# Design review: a nanobody against a Sphingobium helix-turn-helix protein

The target was a helix-turn-helix domain-containing protein from Sphingobium.

Target sequence: MASNYPNSPGAYPVDTSIAAADAVAPSVSYLQKLILAVLRSVGAYGATGDEIAERLGWERFRVRPRTSELRVLRKIVDSGARRKSQSGIASIVWVLAEHAPKGGDA

Starting nanobody, numbered sequentially along the chain: QVQLVESGGGLVQPGGRLRLSCAASGFTSSIDFTQWYRQSPGTERELVAAIYSGDGSTDYGDSVKGRFTISRDNAKTTVYLEMNSLKPEDTATYYCSAYDGLRLYWGRGTQVTVSS

Here is the predicted structure of the unmutated complex.
């Protein structure tokens, strides 16, 4: 039995031990591609950093460096929406650049 | 009903080769990416390889680059890991994982043992 499967009922089978992947230094490009895959799957609805972490089974602190990089690369944008996450703090809802708000660029 | 089933593991001598398969079934959405991870007892899990359905690009862990190749059968939902020039340090349980746009699924793993 793989110890990395959470017991969350009705939830995603998320592996919270993916943090071990950093110890063997997976490329930053790989980590960014996983975030982009999540944001592609959620479309214009978007995802907060906590929602991204939950889908990937990452610890929450691992997401922000990747979203910061992706924002600089113009691959993701702040949608302008905010959602309250498990932390209780309203957080940026990220979307792929192709879902950027049109009238909200001001 | 969604399943990922790894197969092709076994015992092999150093320098040998194996081909692992990850068969996906029960998915109602297209798979966005598939990846292989491995873990030995007492060690941390490490990325082996990933393949992305959108552009077909791949990523490899540094310890396996040049020796392992990930590929996908476009006619089937099967992903392969060709493992060449196997070393004792490649001994691990190999796990397949796939993201279907809603959640990340994991298989139960297949054992690869490389021993002299």
């Amino acid at each position: 039995m793989a110890s990395n499967y959470p017991n969350s009922p009705g939830a995603y089978p998320v592996d919270t031990s993916i943090a071990a992947a950093d110890a063997v230094a997976p490329s930053v490009s790989y980590l960014q591609k996983l975030i982009l895959a999540v944001l592609r799957s959620v479309g214009a609805y978007g995802a907060t950093g906590d929602e991204i972490a939950e889908r990937l089974g990452w610890e929450r602190f691992r997401v922000r460096p990747r979203t910061s990089e992706l924002r600089v690369l113009r691959k993701i944008v702040d949608s302008g929406a905010r959602r309250k996450s498990q932390s209780g703090i309203a957080s940026i809802v990220w979307v792929l650049a192709e879902h950027a708000p049109k009238g909200g660029d001001a | 009903q969604v399943q990922l089933v790894e197969s092709g593991g076994g015992l092999v001598q150093p320098g040998g080769r194996l081909r692992l398969s990850c068969a996906a079934s029960g998915f109602t959405s297209s798979i966005d990416f598939t990846q292989w991870y491995r873990q030995s007892p007492g060690t941390e899990r490490e990325l082996v390889a990933a393949i992305y359905s959108g552009d077909g690009s791949t990523d490899y862990g540094d310890s396996v680059k040049g020796r392992f190749t990930i590929s996908r059968d476009n006619a089937k939902t099967t992903v392969y890991l060709e493992m060449n020039s196997l070393k004792p340090e490649d001994t691990a349980t190999y796990y397949c994982s796939a993201y279907d746009g809603l959640r990340l699924y994991w298989g139960r793993g297949t054992q690869v043992t490389v021993s002299s």

All structures and outcomes below were computed, and none was confirmed by experiment.

## Candidate 1: D59F

The thing to know about D59F is that it weakened the predicted interaction. In the binder's CDR2, D59 had rested against target Y30 and formed a salt bridge with target K33. With phenylalanine there, no reliable binding pose emerged, possibly because the lysine had lost its charge partner. The starting design remained the incumbent.

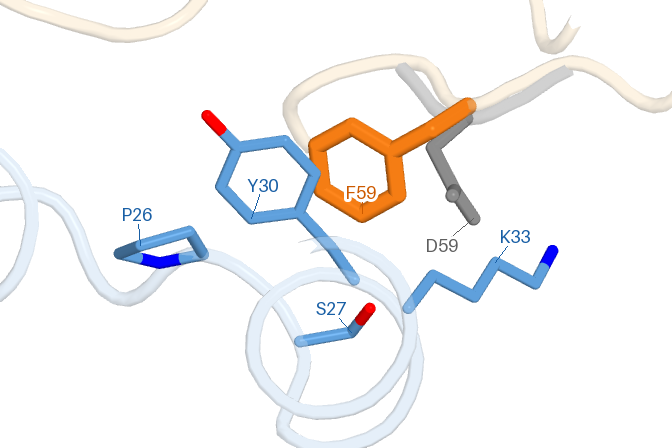
D59F is overlaid on the earlier pose near target Y30 and K33, with the old side chain gray, the new one orange and target residues blue. In every panel, a dashed line is a polar contact in that particular model; the text counts only contacts that most of the models share.

## Candidate 2: G54E

Once G54E was introduced, the nanobody became a weaker binder in the prediction. This CDR2 glycine had made no consistent contact with the target, and the glutamate variant could not be placed with confidence. The contacts did not explain the loss, and the change was dropped.

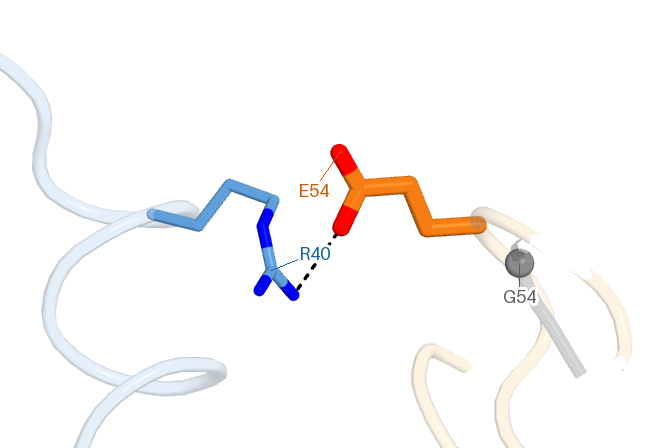
G54E is shown with target R40.

## Candidate 3: D32A

Following D32A, the modelled complex was about equally stable. In CDR1, D32 had lain against target A37 and paired with target R40, whereas alanine only grazed target S41 in a shifted pose. The salt bridge therefore seemed to contribute little overall, as can happen when charges must shed water to meet. The incumbent stayed.

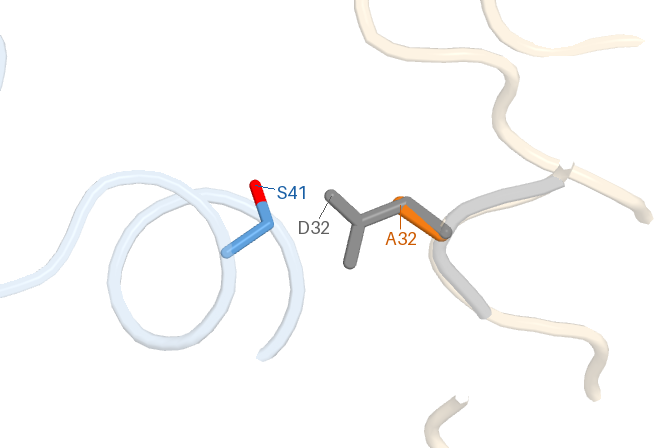
D32A is shown near target S41, with the old binder overlaid on the new pose.

## Candidate 4: Q35W, Y52W and L102Y

Together, Q35W, Y52W and L102Y weakened the predicted interaction. Binder Q35 had hydrogen-bonded to target Y30, binder Y52 had leaned on target K33, and L102 in CDR3 had brushed target R55. The candidate had no convincing pose and was set aside. The larger rings may have crowded the interface, but no single change could be blamed.

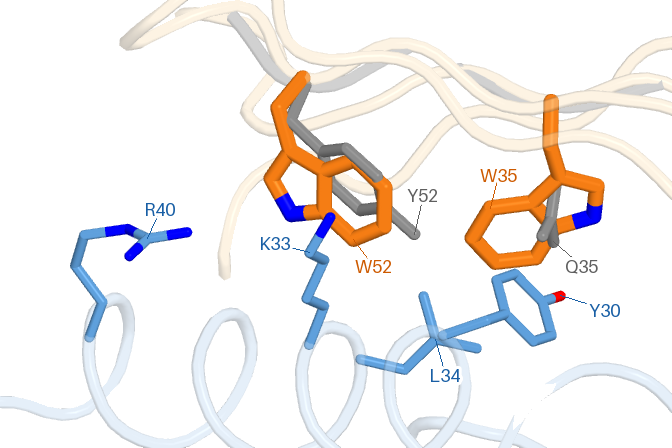
Y52W and Q35W are overlaid on the earlier pose beside target Y30, K33, L34 and R40.

## Candidate 5: Y52F, S57D and D59F

Once Y52F, S57D and D59F were introduced into CDR2, the nanobody was predicted to bind far more tightly. Where Y52 had met only target K33, F52 lay along target helix residues Y30, K33, L34 and A37. Binder S57 had scarcely reached that lysine, but D57 packed against it and formed a salt bridge. Binder F59 gave up the old ion pair and covered target S29, Y30 and K33. As the pose shifted, binder D55 also paired with target K33, while framework Y37 lost its hydrogen bond to target Y30.

D59F alone had been unfavorable, so its effect probably depended on its neighbors. Supplying negative charge from position 57 may have freed position 59 for aromatic packing, although the individual contributions were not separated. This candidate became the incumbent.

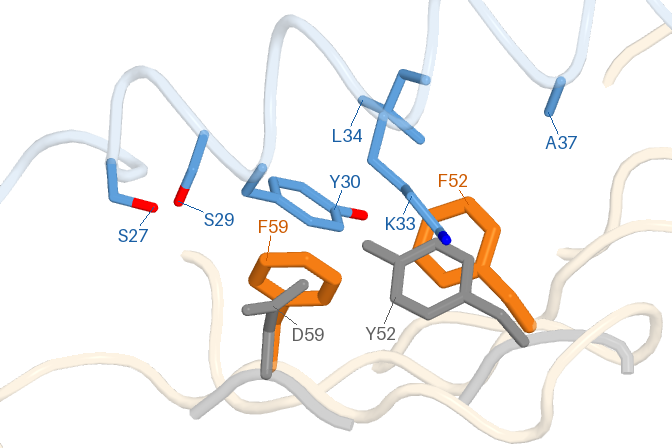
Y52F and D59F are shown with target S29, Y30, K33, L34 and A37.

## Candidate 6: F33H

Following F33H, the computed complex was far less stable. In CDR1, F33 had covered target L34 and A37, and histidine kept only the leucine. The pose moved, binder F52 lost target L34, and a new backbone hydrogen bond between framework R45 and target V24 did not compensate. A smaller, more polar ring apparently suited this nonpolar patch poorly, and F33 was retained.

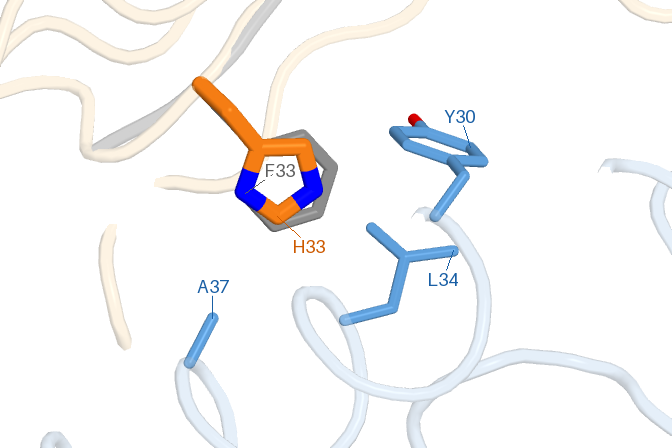
F33H is shown with target Y30, L34 and A37, with the old binder superimposed on the new pose.

## Candidate 7: Y99W

The thing to know about Y99W is that it greatly weakened the modelled interaction. In CDR3, Y99 had packed against target V38 and S41 and hydrogen-bonded to target S41 and R55. Tryptophan touched target V38 and R55 in an altered pose but made neither bond, suggesting that aromatic bulk could not replace the tyrosine hydroxyl. The incumbent stood.

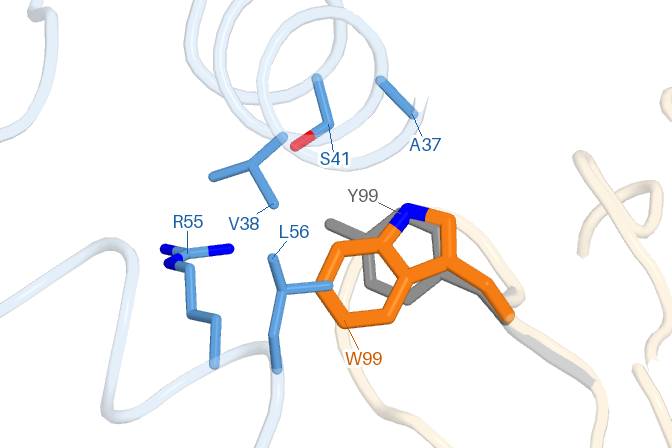
Y99W is shown among target V38, S41 and R55, with the old binder placed on the new pose.

## Candidate 8: Q35F, F59L and G101E

With Q35F, F59L and G101E in place, predicted binding became much weaker, and no dependable pose was found. The changes removed the amide that bonded to target Y30, the ring that covered target S29, Y30 and K33, and the CDR3 glycine whose backbone bonded to target S41 and R55. Any of these losses could have mattered, and none of the changes was kept.

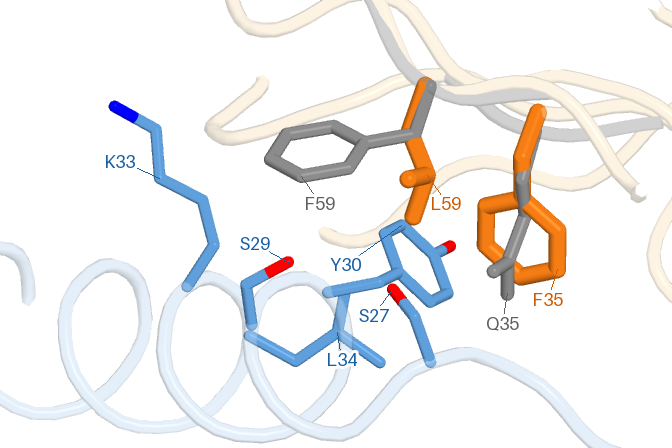
F59L and Q35F are overlaid on the earlier pose near target S29, Y30, K33 and L34.

## Candidate 9: Y99M

Following Y99M, the complex was predicted to be far less stable. Methionine lay against target V38 and R55, but the tyrosine's hydrogen bonds to target S41 and R55 were gone. Because the pose held, this pointed more directly than Y99W to a local need for the phenol group. Tyrosine stayed.

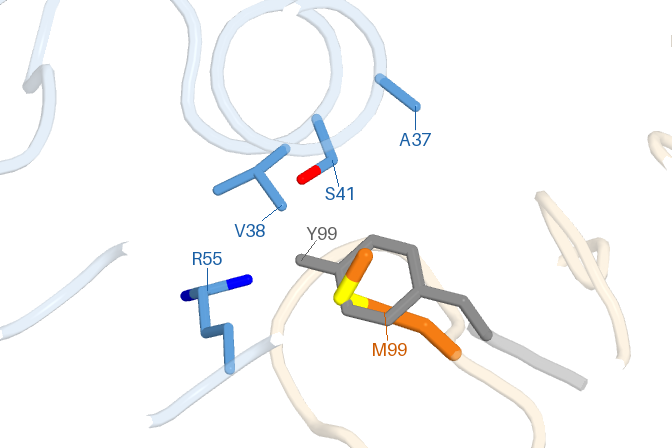
Y99M is shown with target A37, V38, S41 and R55.

## Candidate 10: Y99Q

Y99Q sharply weakened the computed interaction. The binder could no longer be positioned reliably, so no replacement for the tyrosine's contacts with target V38, S41 and R55 could be identified. Glutamine can form hydrogen bonds, but it presumably lacked the reach and rigid packing surface of the ring. The change was discarded.

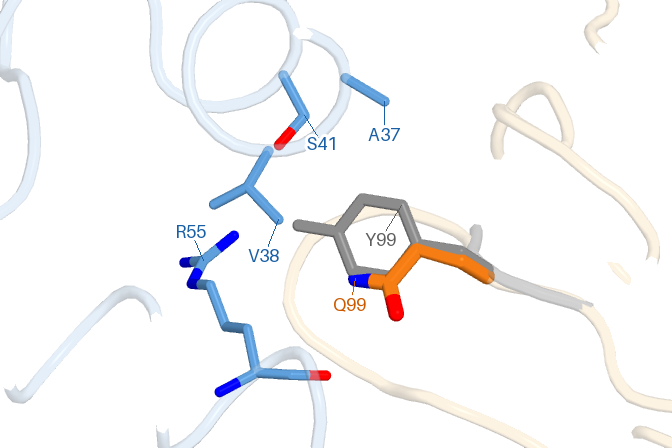
Y99Q is superimposed on the earlier pose beside target A37, V38, S41 and R55.

## Candidate 11: D32L

Once D32L was introduced, the nanobody became a tighter binder in the model. Position 32 traded its salt bridge with target R40 for packing against target S41, and a shift in pose restored the hydrogen bond from framework Y37 to target Y30. Alanine had already suggested that the charge was dispensable, and leucine may have added useful surface that alanine was too short to offer, although the backgrounds differed. D32L was carried into the new incumbent.

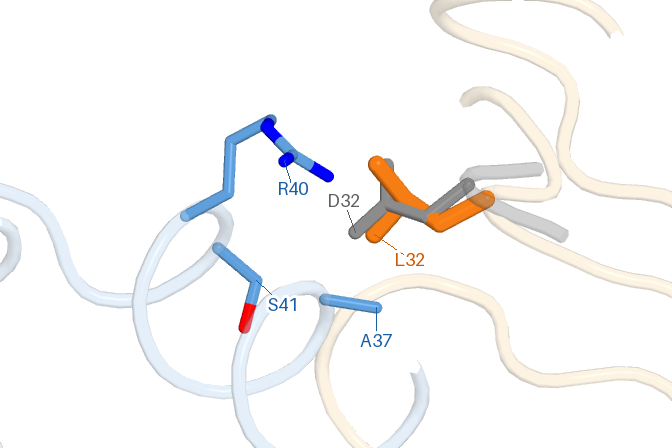
D32L is shown with target A37, R40 and S41.

## Candidate 12: G101Y, L102Q and L104A

Following G101Y, L102Q and L104A, the modelled complex was much less stable and had no trustworthy arrangement. In CDR3, the G101 backbone had bonded to target S41 and R55. Both leucines had only skimmed target R55, with L104 also brushing target L56. Losing a loop shape that needed glycine was a plausible cause, but G101Y was never tested alone. The incumbent was unchanged.

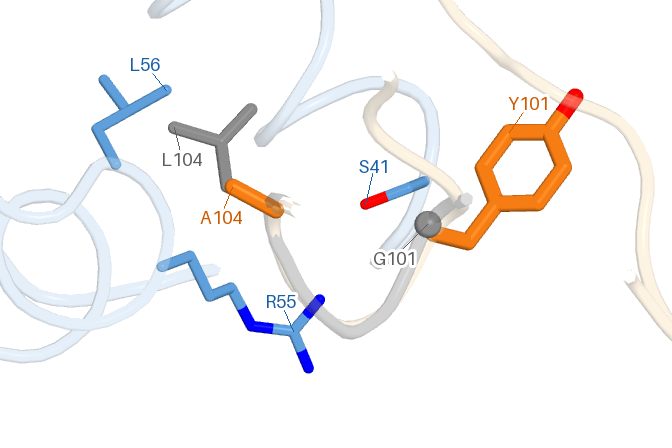
G101Y and L104A are overlaid on the earlier pose near target S41, R55 and L56.

## Candidate 13: D55T

The thing to know about D55T is that it weakened the predicted interaction. In CDR2, D55 had formed a salt bridge with target K33, while threonine found no lasting partner. The binder shifted, bringing framework E46 onto target V24 and framework L47 onto target P26 but breaking the bond from binder Y37 to target Y30. The charge appeared useful even with binder D57 nearby, and D55 stayed.

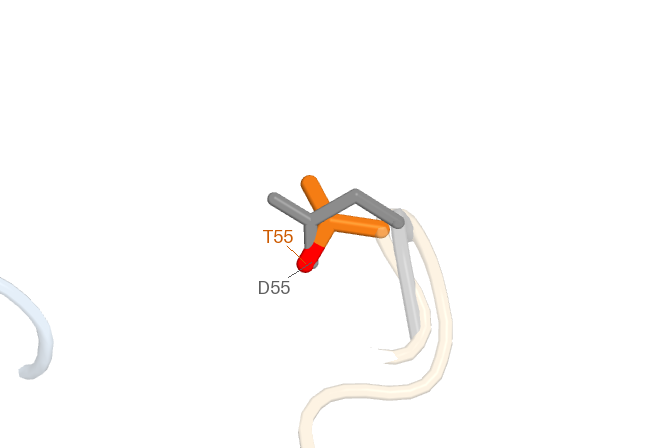
D55T is shown with the old binder laid onto the new pose and no target residue close enough to draw.

## Candidate 14: D55Y

Once D55Y was introduced, the nanobody was expected to bind more weakly. Tyrosine lost the salt bridge to target K33 and made no stable contact of its own. In the shifted pose, binder Y37 lost its bond to target Y30, D57 its packing against target K33, and F59 its contact with target S29.

Binder L47 gained target P26, while binder Y99 gained packing and L104 a backbone hydrogen bond at target R55, but these did not make up the difference. With both a small and a large neutral residue rejected, negative charge was the likely requirement at position 55.

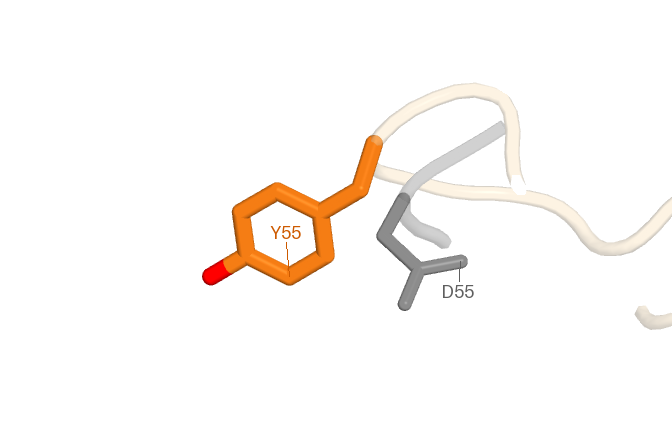
D55Y is shown with the old binder overlaid on the new pose and no target residue within drawing distance.

## Candidate 15: F52E, F59W and Y99I

Following F52E, F59W and Y99I, the predicted complex was far less stable, and its geometry was uncertain. A charge replaced the ring that had lain on target K33, L34 and A37, the ring over target Y30 grew, and the hydroxyl serving target S41 and R55 disappeared. Earlier results suggested that losing binder Y99 could have sufficed, so the CDR2 changes could not be judged. None was adopted.

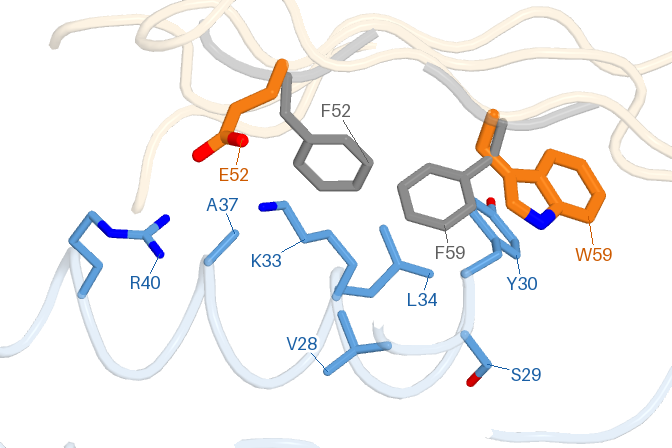
F59W and F52E are overlaid on the earlier pose beside target S29, Y30, K33, L34 and A37.

## Candidate 16: Y99Q

On the incumbent carrying L32, Y99Q weakened the modelled interaction. Glutamine replaced the tyrosine's packing and polar contacts with a hydrogen bond to the backbone of target R55. As the pose moved, framework E46 and L47 reached target V24 and P26 respectively, while binder Y37 lost its bond to target Y30 and binder F59 left target S29. The penalty was milder than in candidate 10, but tyrosine was again retained.

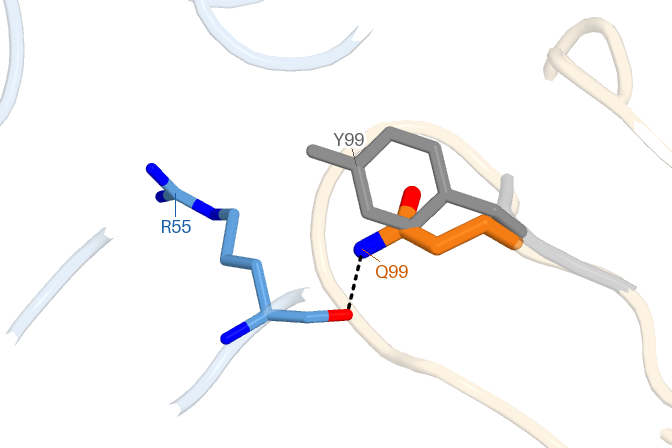
Y99Q is shown near target R55, with the old binder superimposed on the new pose.

## Candidate 17: G54E

Once G54E was introduced into this incumbent, the nanobody was predicted to bind more tightly. Where glycine had lacked a steady partner, E54 formed a salt bridge with target R40, and binder L32 packed against the same arginine in the adjusted pose.

The same change had hurt the starting design, in which binder D32 already paired with target R40. D32L may have left that charge available, or the revised CDR2 may have positioned the glutamate better. G54E was carried forward.

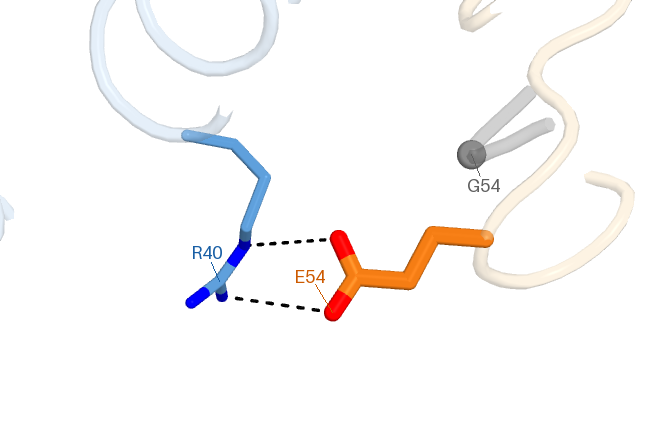
G54E is shown beside target R40.

## Candidate 18: Q35I, F59W and Y99M

Following Q35I, F59W and Y99M, the computed complex was far less stable, with no credible pose. Isoleucine could not supply the glutamine's hydrogen bond to target Y30, tryptophan enlarged the ring beside that residue, and methionine lacked the hydroxyl for target S41 and R55. Y99M alone had been very costly, so the other changes were not necessarily at fault. The incumbent held.

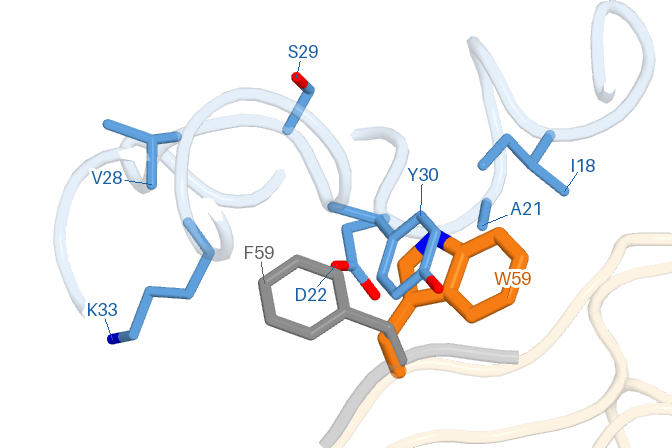
F59W is overlaid on the earlier pose near target A21, D22, S29, Y30 and K33.

## The design with D32L, Y52F, G54E, S57D and D59F

Candidate 17 was the best overall. Its interface was modelled with confidence, and its predicted binding was far better than that of the starting design.

Final sequence: QVQLVESGGGLVQPGGRLRLSCAASGFTSSILFTQWYRQSPGTERELVAAIFSEDGDTFYGDSVKGRFTISRDNAKTTVYLEMNSLKPEDTATYYCSAYDGLRLYWGRGTQVTVSS

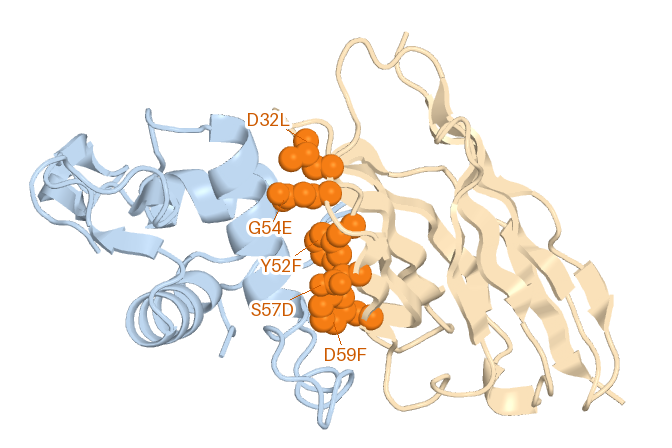
The whole final complex is shown with the target pale blue, the binder pale orange and the side chains that differ from the start as orange spheres.

## What the predictions favored

The predictions favored nonpolar cover along the target helix from Y30 to S41, provided by leucine at binder position 32 and phenylalanines at 33, 52 and 59. Target Y30 was also held by hydrogen bonds from binder Q35 and Y37 and by packing from binder L47 and A50, none of which was tested alone.

Beside that patch, they favored acidic CDR2 side chains, with D55 and D57 facing target K33 and E54 facing target R40. In CDR3 they preferred tyrosine at 99, probably because it combined packing against target V38 with hydrogen bonds to target S41 and R55, the pair also engaged by the backbone of binder G101.

They argued against replacing binder Y99, putting histidine at 33 or neutralizing 55, and less directly against disturbing Q35 or G101. Binder F59 and E54 each lowered predicted binding when added alone to the starting design, so they were favored only in company: F59 with other acidic partners for target K33, and E54 with L32 and the revised CDR2.